# Reading a minibinder interface on a streptococcal DUF4178 protein

The target is a DUF4178 domain-containing protein from Streptococcus, and the sequence used here may be just one domain of it. Its site combines strands, loops and a short helical stretch, with hydrophobic side chains lying among polar and charged ones.

Target sequence: MYKLQSIEEYGTTRVLILENVDTGRQERCFDDSLLLDFNNFEFMKVGNSYQCKILLVGKVDSAGELFTYLGKERVGSKKLLKLAGSDQSLYYLDEGGVWYTLQENQSLMVSYSRKDLIQVEETIHPSLR

Starting minibinder, 87 residues: SEQERKEQGMRELVLHVEELIPKIRELAKVDPARAREIARKAWPTVKYMKRDVPELRDPDLIAASEEVIEEHEELLRELGLPEVINQ

Modelled complex:
């Protein structure tokens, strides 16, 4: 559950500042869903809380940040790796080019350059449909 | 610092546009009307980037920003939307 704290607008793309209500962690999430007129996240309002899924745009990398692998989960048409941070915050990582024999609860090092918002409540980002 | 935050924001936009352009080109092969609409809708972000490039200090970031801006402008021309560049 995340509270939308603020929106930074960059034309048709935006960055959503979310607070994880369980951990207090702030998340800076990239949102380009407004490139489409439907199935986007325009309905979100500052001050409201939403169930959100956050994708790490990155790869498995020994120089990265430590996560715990929790198994695979399907989001729309994509099968993603579900990860927990050290504070139990949840994230997703694209399976492509990643290990085929991951074991549940194993440590995984991930280097990422951006966090993308891929689902809000029942609305799945258009790129994953 | 404020400059570091500004440049990190620009790196995120560059990555986004770099990823988007080839997706639009592939879409144009099967649904050119939709490819044109998405390319047009992305222009305000690219226009925002053009405004801010002069304030950057990292030369690699400046080069990457200019390259992706030029590529999106060329994409608009290829799709028959050169007038969008002036908006």
């Amino acid at each position: 559950m995340y509270k939308l704290q603020s929106i930074e607008e960059y034309g048709t793309t935006r960055v959503l500042i979310l607070e994880n209500v369980d951990t207090g962690r702030q998340e800076r999430c990239f949102d380009d869903s407004l490139l489409l007129d439907f199935n986007n996240f325009e309905f979100m309002k500052v001050g409201n809380s939403y169930q959100c899924k956050i994708l790490l745009v990155g790869k498995v990398d020994s120089a990265g940040e430590l996560f715990t692998y929790l198994g695979k989960e399907r989001v729309g048409s994509k099968k993603l790796l579900k990860l927990a941070g050290s504070d139990q915050s949840l994230y997703y990582l694209d399976e492509g080019g990643v290990w085929y024999t991951l074991q549940e609860n194993q440590s995984l090092m991930v280097s990422y350059s951006r966090k993308d918002l891929i689902q809000v409540e029942e609305t799945i980002h258009p790129s994953l449909r | 610092s404020e400059q570091e935050r500004k440049e990190q924001g620009m790196r995120e936009l560059v990555l986004h546009v770099e990823e988007l352009i080839p997706k639009i080109r592939e879409l144009a092969k099967v649904d050119p009307a939709r490819a044109r609409e998405i390319a047009r809708k992305a222009w305000p972000t690219v226009k925002y980037m053009k405004r801010d490039v002069p304030e950057l200090r990292d030369p690699d970031l400046i080069a990457a920003s200019e390259e992706v801006i030029e590529e999106h402008e060329e994409l608009l021309r290829e799709l028959g939307l050169p007038e969008v560049i002036n908006q």

All structures and outcomes here are computational predictions, and none has been checked by experiment. Each mutant carries a substitution in the binder and is compared with the parent sequence, meaning the best design so far.

## Around the target's Leu35 and Thr13

L20A shortens Leu20, which sits in the binder's first helix and rests against target Leu35. The mutant scores below the parent sequence and is set aside. No reliable bound arrangement emerges, so the loss of that hydrophobic contact is only a plausible cause.

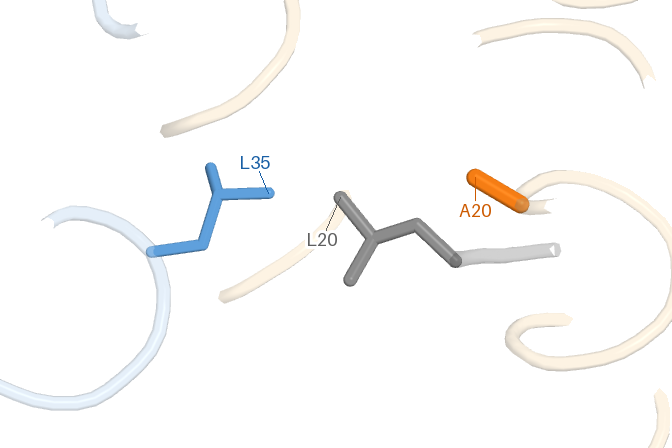
L20A beside target Leu35, with the old side chain in gray, the new one in orange and the target residue in blue. Only one of the repeated predictions is pictured each time, with dashes for its possible hydrogen bonds; the discussion ignores those that don't recur across predictions.

T45L replaces Thr45 in the binder's second helix. This threonine lies against target Thr13 and hydrogen-bonds to the backbone of target Tyr10, Thr12 and Thr13, as well as to both threonine side chains. The mutant is predicted to bind far worse and is dropped. Its placement is uncertain, but leucine has no hydroxyl to sustain such a network.

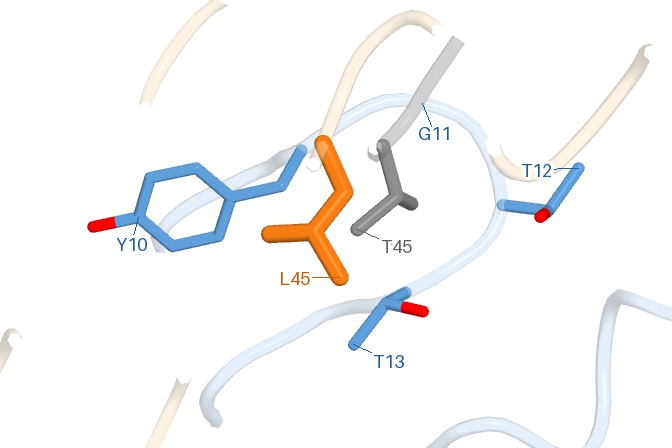
T45L with target Tyr10, Gly11, Thr12 and Thr13.

H16F changes a first-helix histidine that touches target Thr13, Phe30 and Asp32. This mutant is expected to be a much stronger binder and becomes the parent sequence. Binder Phe16 keeps those neighbors and also reaches target Leu35, suggesting that a larger, nonpolar ring suits the hydrophobic surface offered by the target's Phe30 and Leu35.

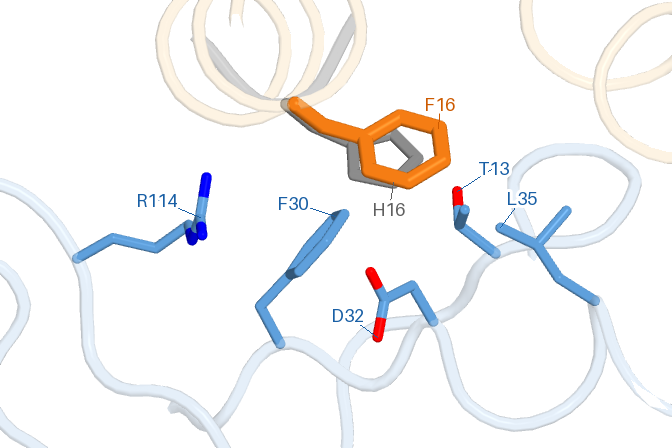
H16F among target Thr13, Phe30, Asp32, Leu35 and Arg114.

F16S puts serine in place of that ring, which contacts target Thr13, Phe30, Asp32 and Leu35. The result scores far below the parent sequence, so phenylalanine stays. Serine touches only target Phe30 and is probably too small and polar to cover the patch.

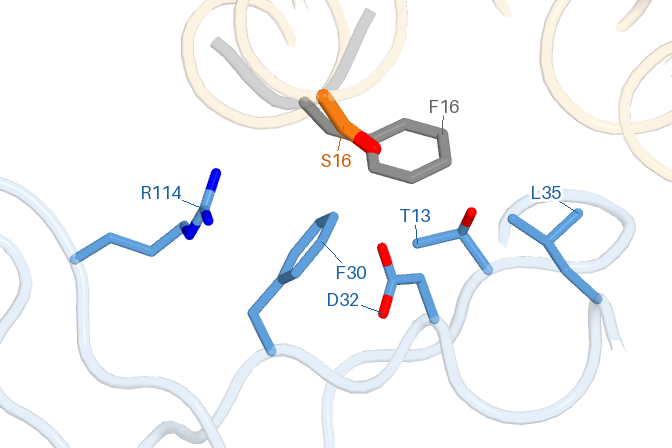
F16S among target Thr13, Phe30, Asp32, Leu35 and Arg114.

## The first helix and the target's Arg114

L15W enlarges binder Leu15, which only grazes target Ser113 and Arg114. Predicted binding is much worse, and leucine is retained. Tryptophan does settle against target Ser113, so the contacts alone do not explain the loss; its bulk may be hard to accommodate.

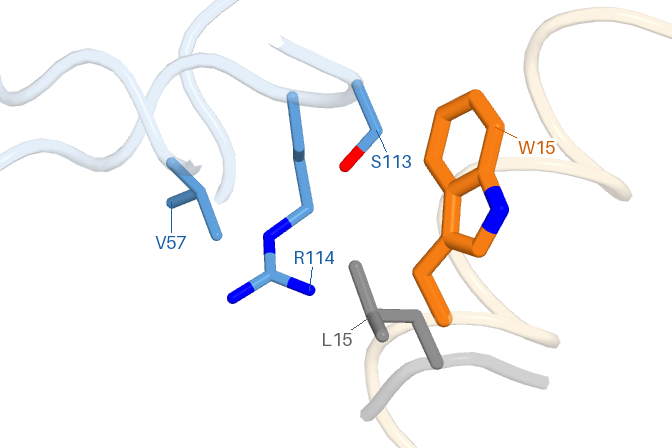
L15W near target Val57, Ser113 and Arg114.

E12M removes the charge of binder Glu12, which forms a salt bridge with target Arg28 and leans on target Arg114. The mutant scores about level with the parent sequence and is not adopted. Methionine contacts target Val15, Phe30 and Arg114. Elsewhere, binder Pro44 gains contact with target Thr12, while binder Phe16 loses target Leu35. The new packing may roughly offset what is given up.

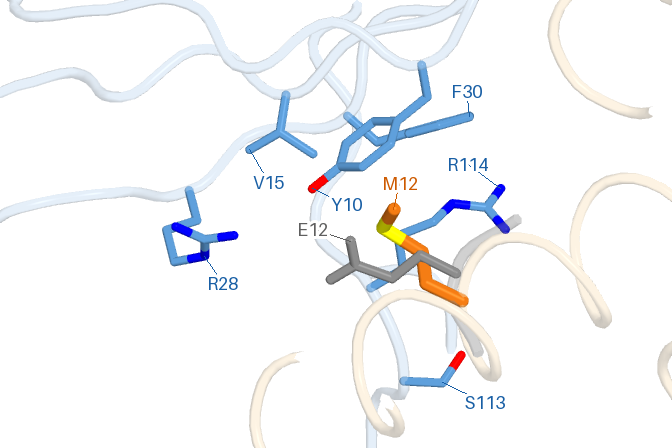
E12M with nearby target residues, including Val15, Arg28, Phe30 and Arg114.

F16Y adds a hydroxyl to the binder ring that lies against target Thr13, Phe30, Asp32 and Leu35. The mutant is expected to be a weaker binder and is discarded. Tyrosine gains a hydrogen bond to target Asp32 and touches target Arg114, but both it and binder Leu20 lose target Leu35. The added polar bond apparently fails to repay the lost hydrophobic packing.

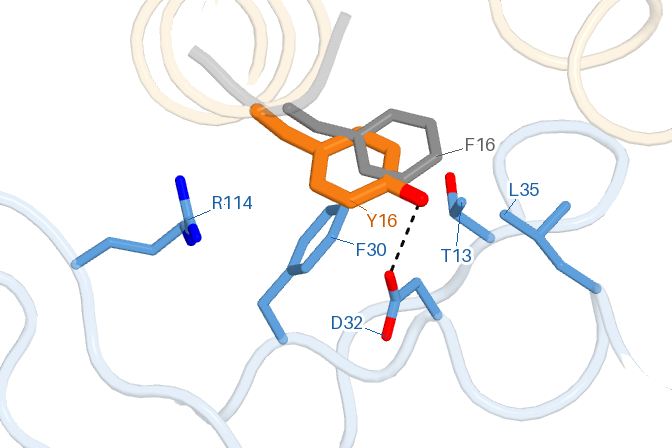
F16Y among target Thr13, Phe30, Asp32, Leu35 and Arg114.

## The Thr12 loop and the edges of the site

T45Q substitutes a longer polar side chain for binder Thr45. In the current parent sequence, this threonine hydrogen-bonds to the backbone of target Tyr10, Thr12 and Thr13, and both touches and bonds to the Thr13 side chain. The mutant scores far below it and is rejected. Glutamine keeps the packing and side-chain bond with target Thr13 but loses the backbone bonds, which suggests that polarity is not enough without the geometry to match.

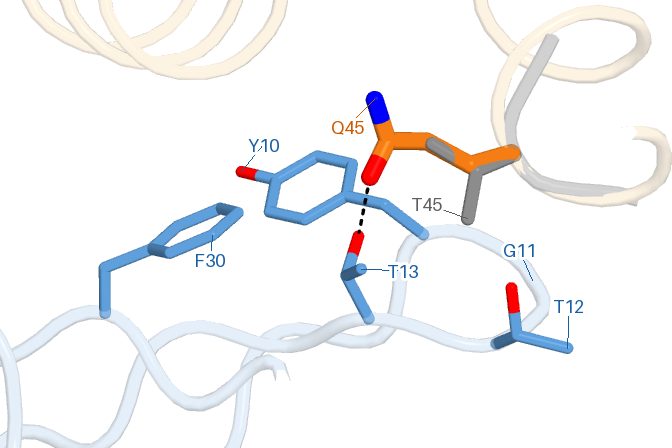
T45Q with target Tyr10, Gly11, Thr12, Thr13 and Phe30.

L15F places a phenyl ring where binder Leu15 brushes target Ser113 and Arg114. A much weaker binder is expected, and the parent sequence stands. The mutant cannot be placed with confidence. Taken with tryptophan, it hints that aromatic bulk fits poorly here, however little contact leucine makes.

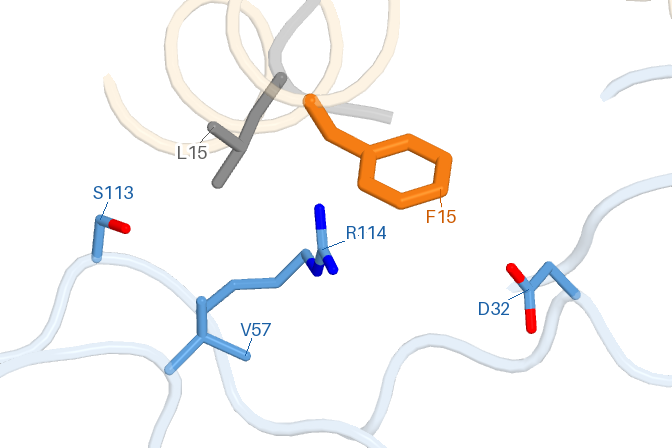
L15F laid onto the parent sequence's pose, near target Asp32, Val57, Ser113 and Arg114.

K41F replaces a second-helix lysine that lies along target Leu35, forms a salt bridge with target Asp37 and hydrogen-bonds through its backbone to target Thr12. This mutant is predicted to bind worse and is not kept. Only the backbone bond survives. Lysine likely suits the spot because it offers both a flexible hydrocarbon stem for packing and a charged tip.

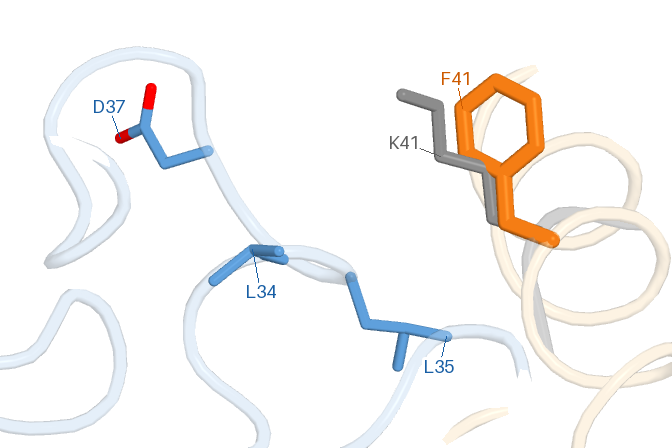
K41F beside target Leu34, Leu35 and Asp37.

R34K exchanges one positive residue for another in the second helix, where binder Arg34 just reaches target Leu36. Predicted binding is essentially unchanged, and arginine stays. Lysine skims target Leu36 and Phe38, and binder Ile38 now meets target Leu36, but these contacts seem too peripheral to matter.

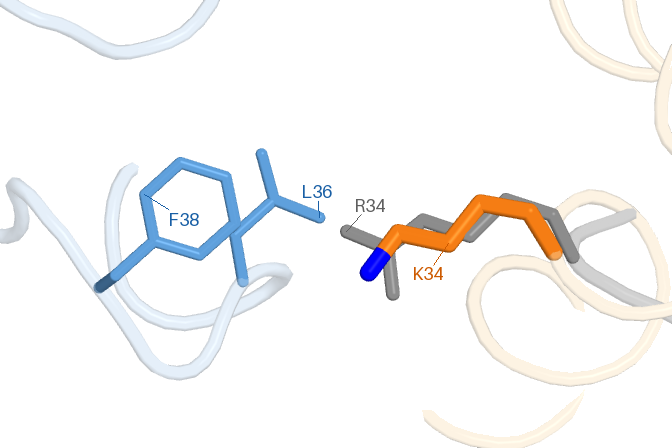
R34K near target Leu36 and Phe38.

E19F swaps out binder Glu19, a first-helix residue that forms a salt bridge with target Arg114. The mutant scores on a par with the parent sequence, which is retained. Phenylalanine finds no lasting partner on the target, while binder Glu12 gains a backbone hydrogen bond with target Arg114. Either the salt bridge contributes little or the new bond compensates.

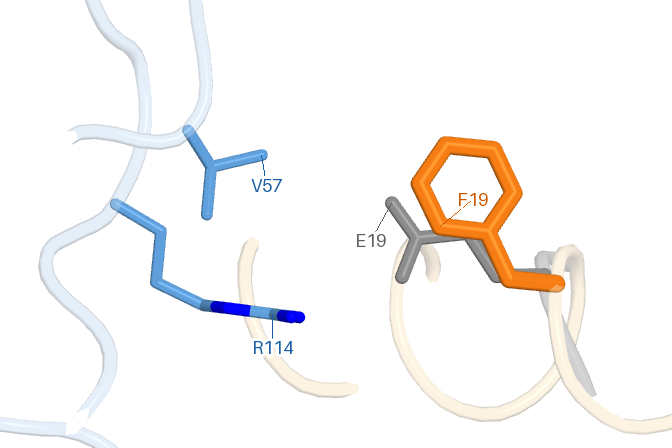
E19F near target Val57 and Arg114.

T45F introduces an aromatic ring at binder Thr45, the hydrogen-bonding partner of target Tyr10, Thr12 and Thr13. The mutant is predicted to bind far worse and is abandoned. It yields no dependable complex, plausibly because the ring is bulky and cannot replace the hydroxyl's bonds.

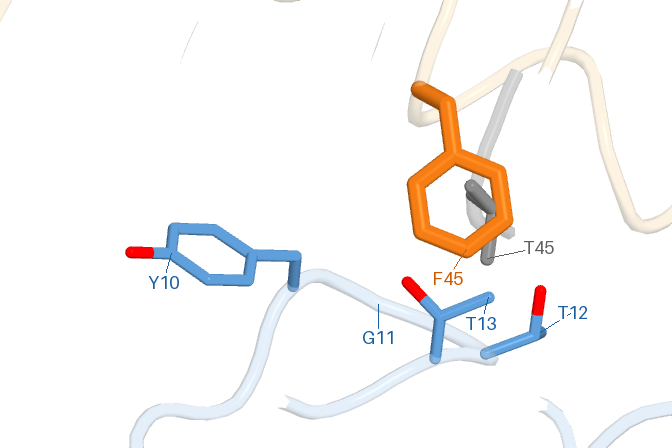
T45F with target Tyr10, Gly11, Thr12 and Thr13.

E37K reverses the charge of binder Glu37, which sits in the second helix close to the similarly negative target Asp37. The two sequences score about the same, so the substitution is not carried forward. Lysine does form a salt bridge with that aspartate. The pair may be exposed to water, which would dampen both repulsion and attraction.

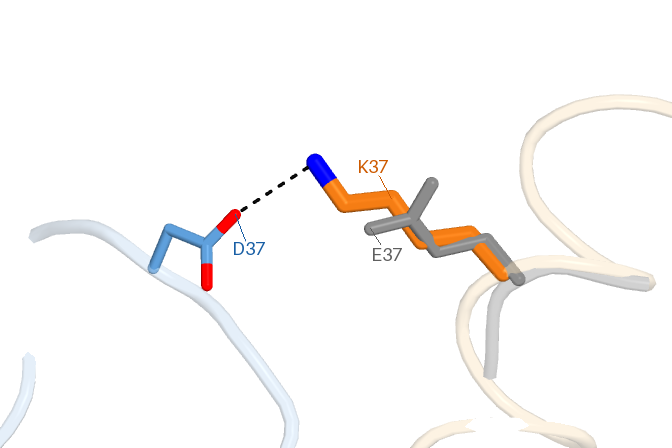
E37K opposite target Asp37.

## Around the target's Tyr10

T45L is now made with Phe16 present in the binder, again replacing the threonine that bonds to target Tyr10, Thr12 and Thr13. It scores far below the parent sequence and is dropped. Leucine touches target Tyr10 but makes none of those bonds. Binder Glu12 also loses its packing against target Arg114, as does binder Leu20 against target Leu35, suggesting that the disturbance spreads across the interface.

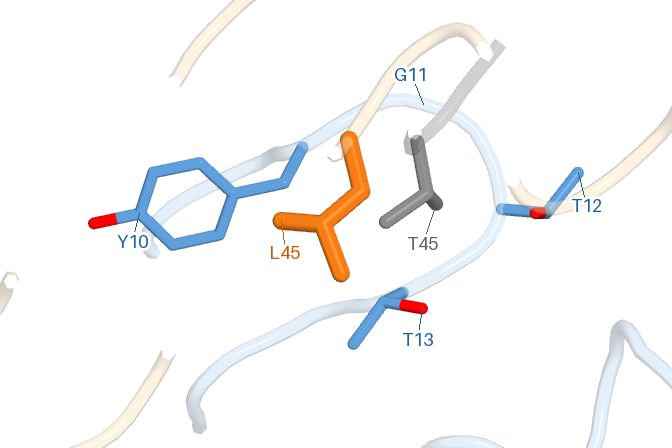
T45L in the Phe16 binder, with target Tyr10, Gly11, Thr12 and Thr13.

T45Y puts tyrosine in place of the same binder threonine, with its hydrogen bonds to target Tyr10, Thr12 and Thr13. This mutant is expected to be a far weaker binder, and threonine remains. No trustworthy placement is found. Tyrosine has a hydroxyl, but probably holds it too far from the helix to do the same job.

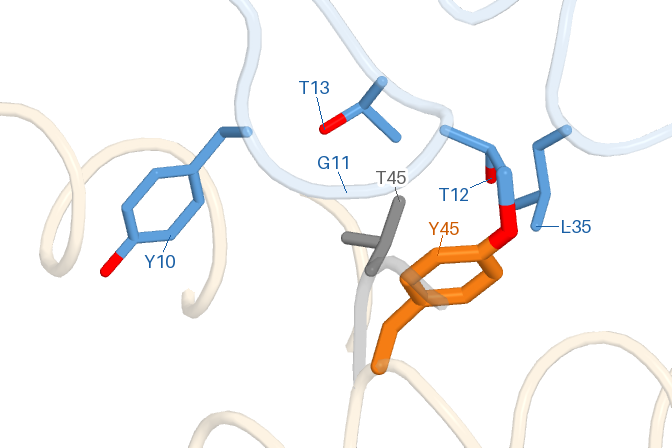
T45Y with target Tyr10, Gly11, Thr12, Thr13 and Leu35.

G9A adds a methyl group to binder Gly9, a first-helix residue in faint contact with target Arg28. The mutant scores above the parent sequence and takes its place. Alanine nestles against target Tyr10, and binder Arg5 gains a hydrogen bond to the same tyrosine. These contacts may explain the gain, perhaps helped by alanine's greater tendency to form a helix.

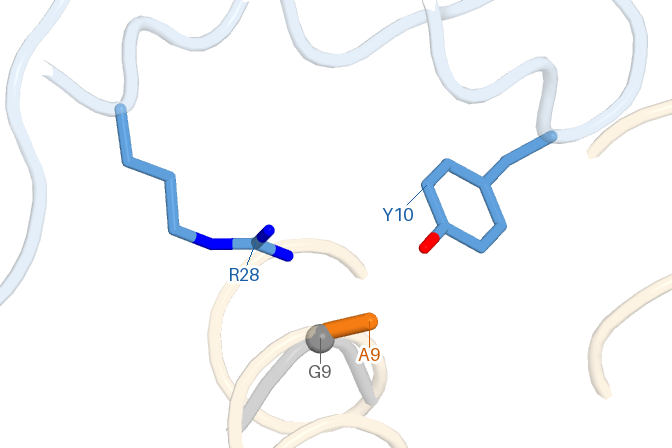
G9A near target Tyr10 and Arg28.

## The whole interface

The best design overall carries G9A and H16F. It is predicted to bind far better than the starting design, and its interface is modelled with confidence.

Final sequence: SEQERKEQAMRELVLFVEELIPKIRELAKVDPARAREIARKAWPTVKYMKRDVPELRDPDLIAASEEVIEEHEELLRELGLPEVINQ

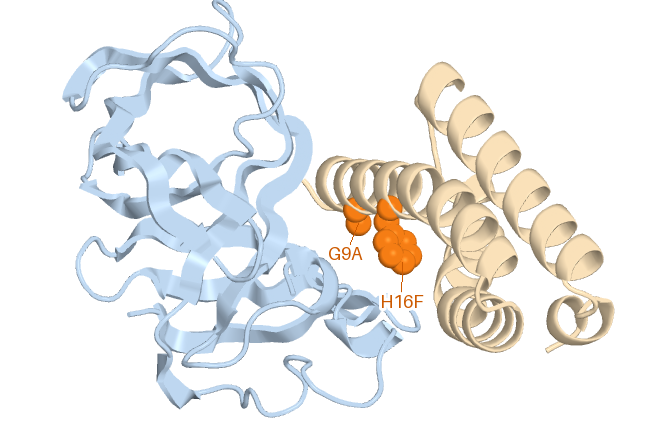
The final complex, with the target in pale blue, the binder in pale orange and the G9A and H16F side chains as orange spheres.

The predictions favor a binder that pairs precise hydrogen bonding with well-fitted hydrophobic packing. At binder position 45 they favor threonine, whose short side chain bonds to the target backbone around Thr12; leucine, glutamine, phenylalanine and tyrosine all score far below it. At position 16 they favor a nonpolar phenyl ring spanning target Phe30 and Leu35, ahead of histidine, tyrosine or serine.

Around these anchors, the favored binder has alanine at position 9 against target Tyr10, leucine at 20 against target Leu35, and lysine at 41 reaching target Leu35 and Asp37. Binder Leu13 and Tyr48 also touch target Tyr10, though their importance is untested. The substitutions tried at charged binder positions 12, 19, 34 and 37 make little predicted difference. What the predictions discourage is aromatic bulk at binder position 15, giving up the packing around target Leu35 with little in return, and breaking the hydrogen bonds of binder Thr45.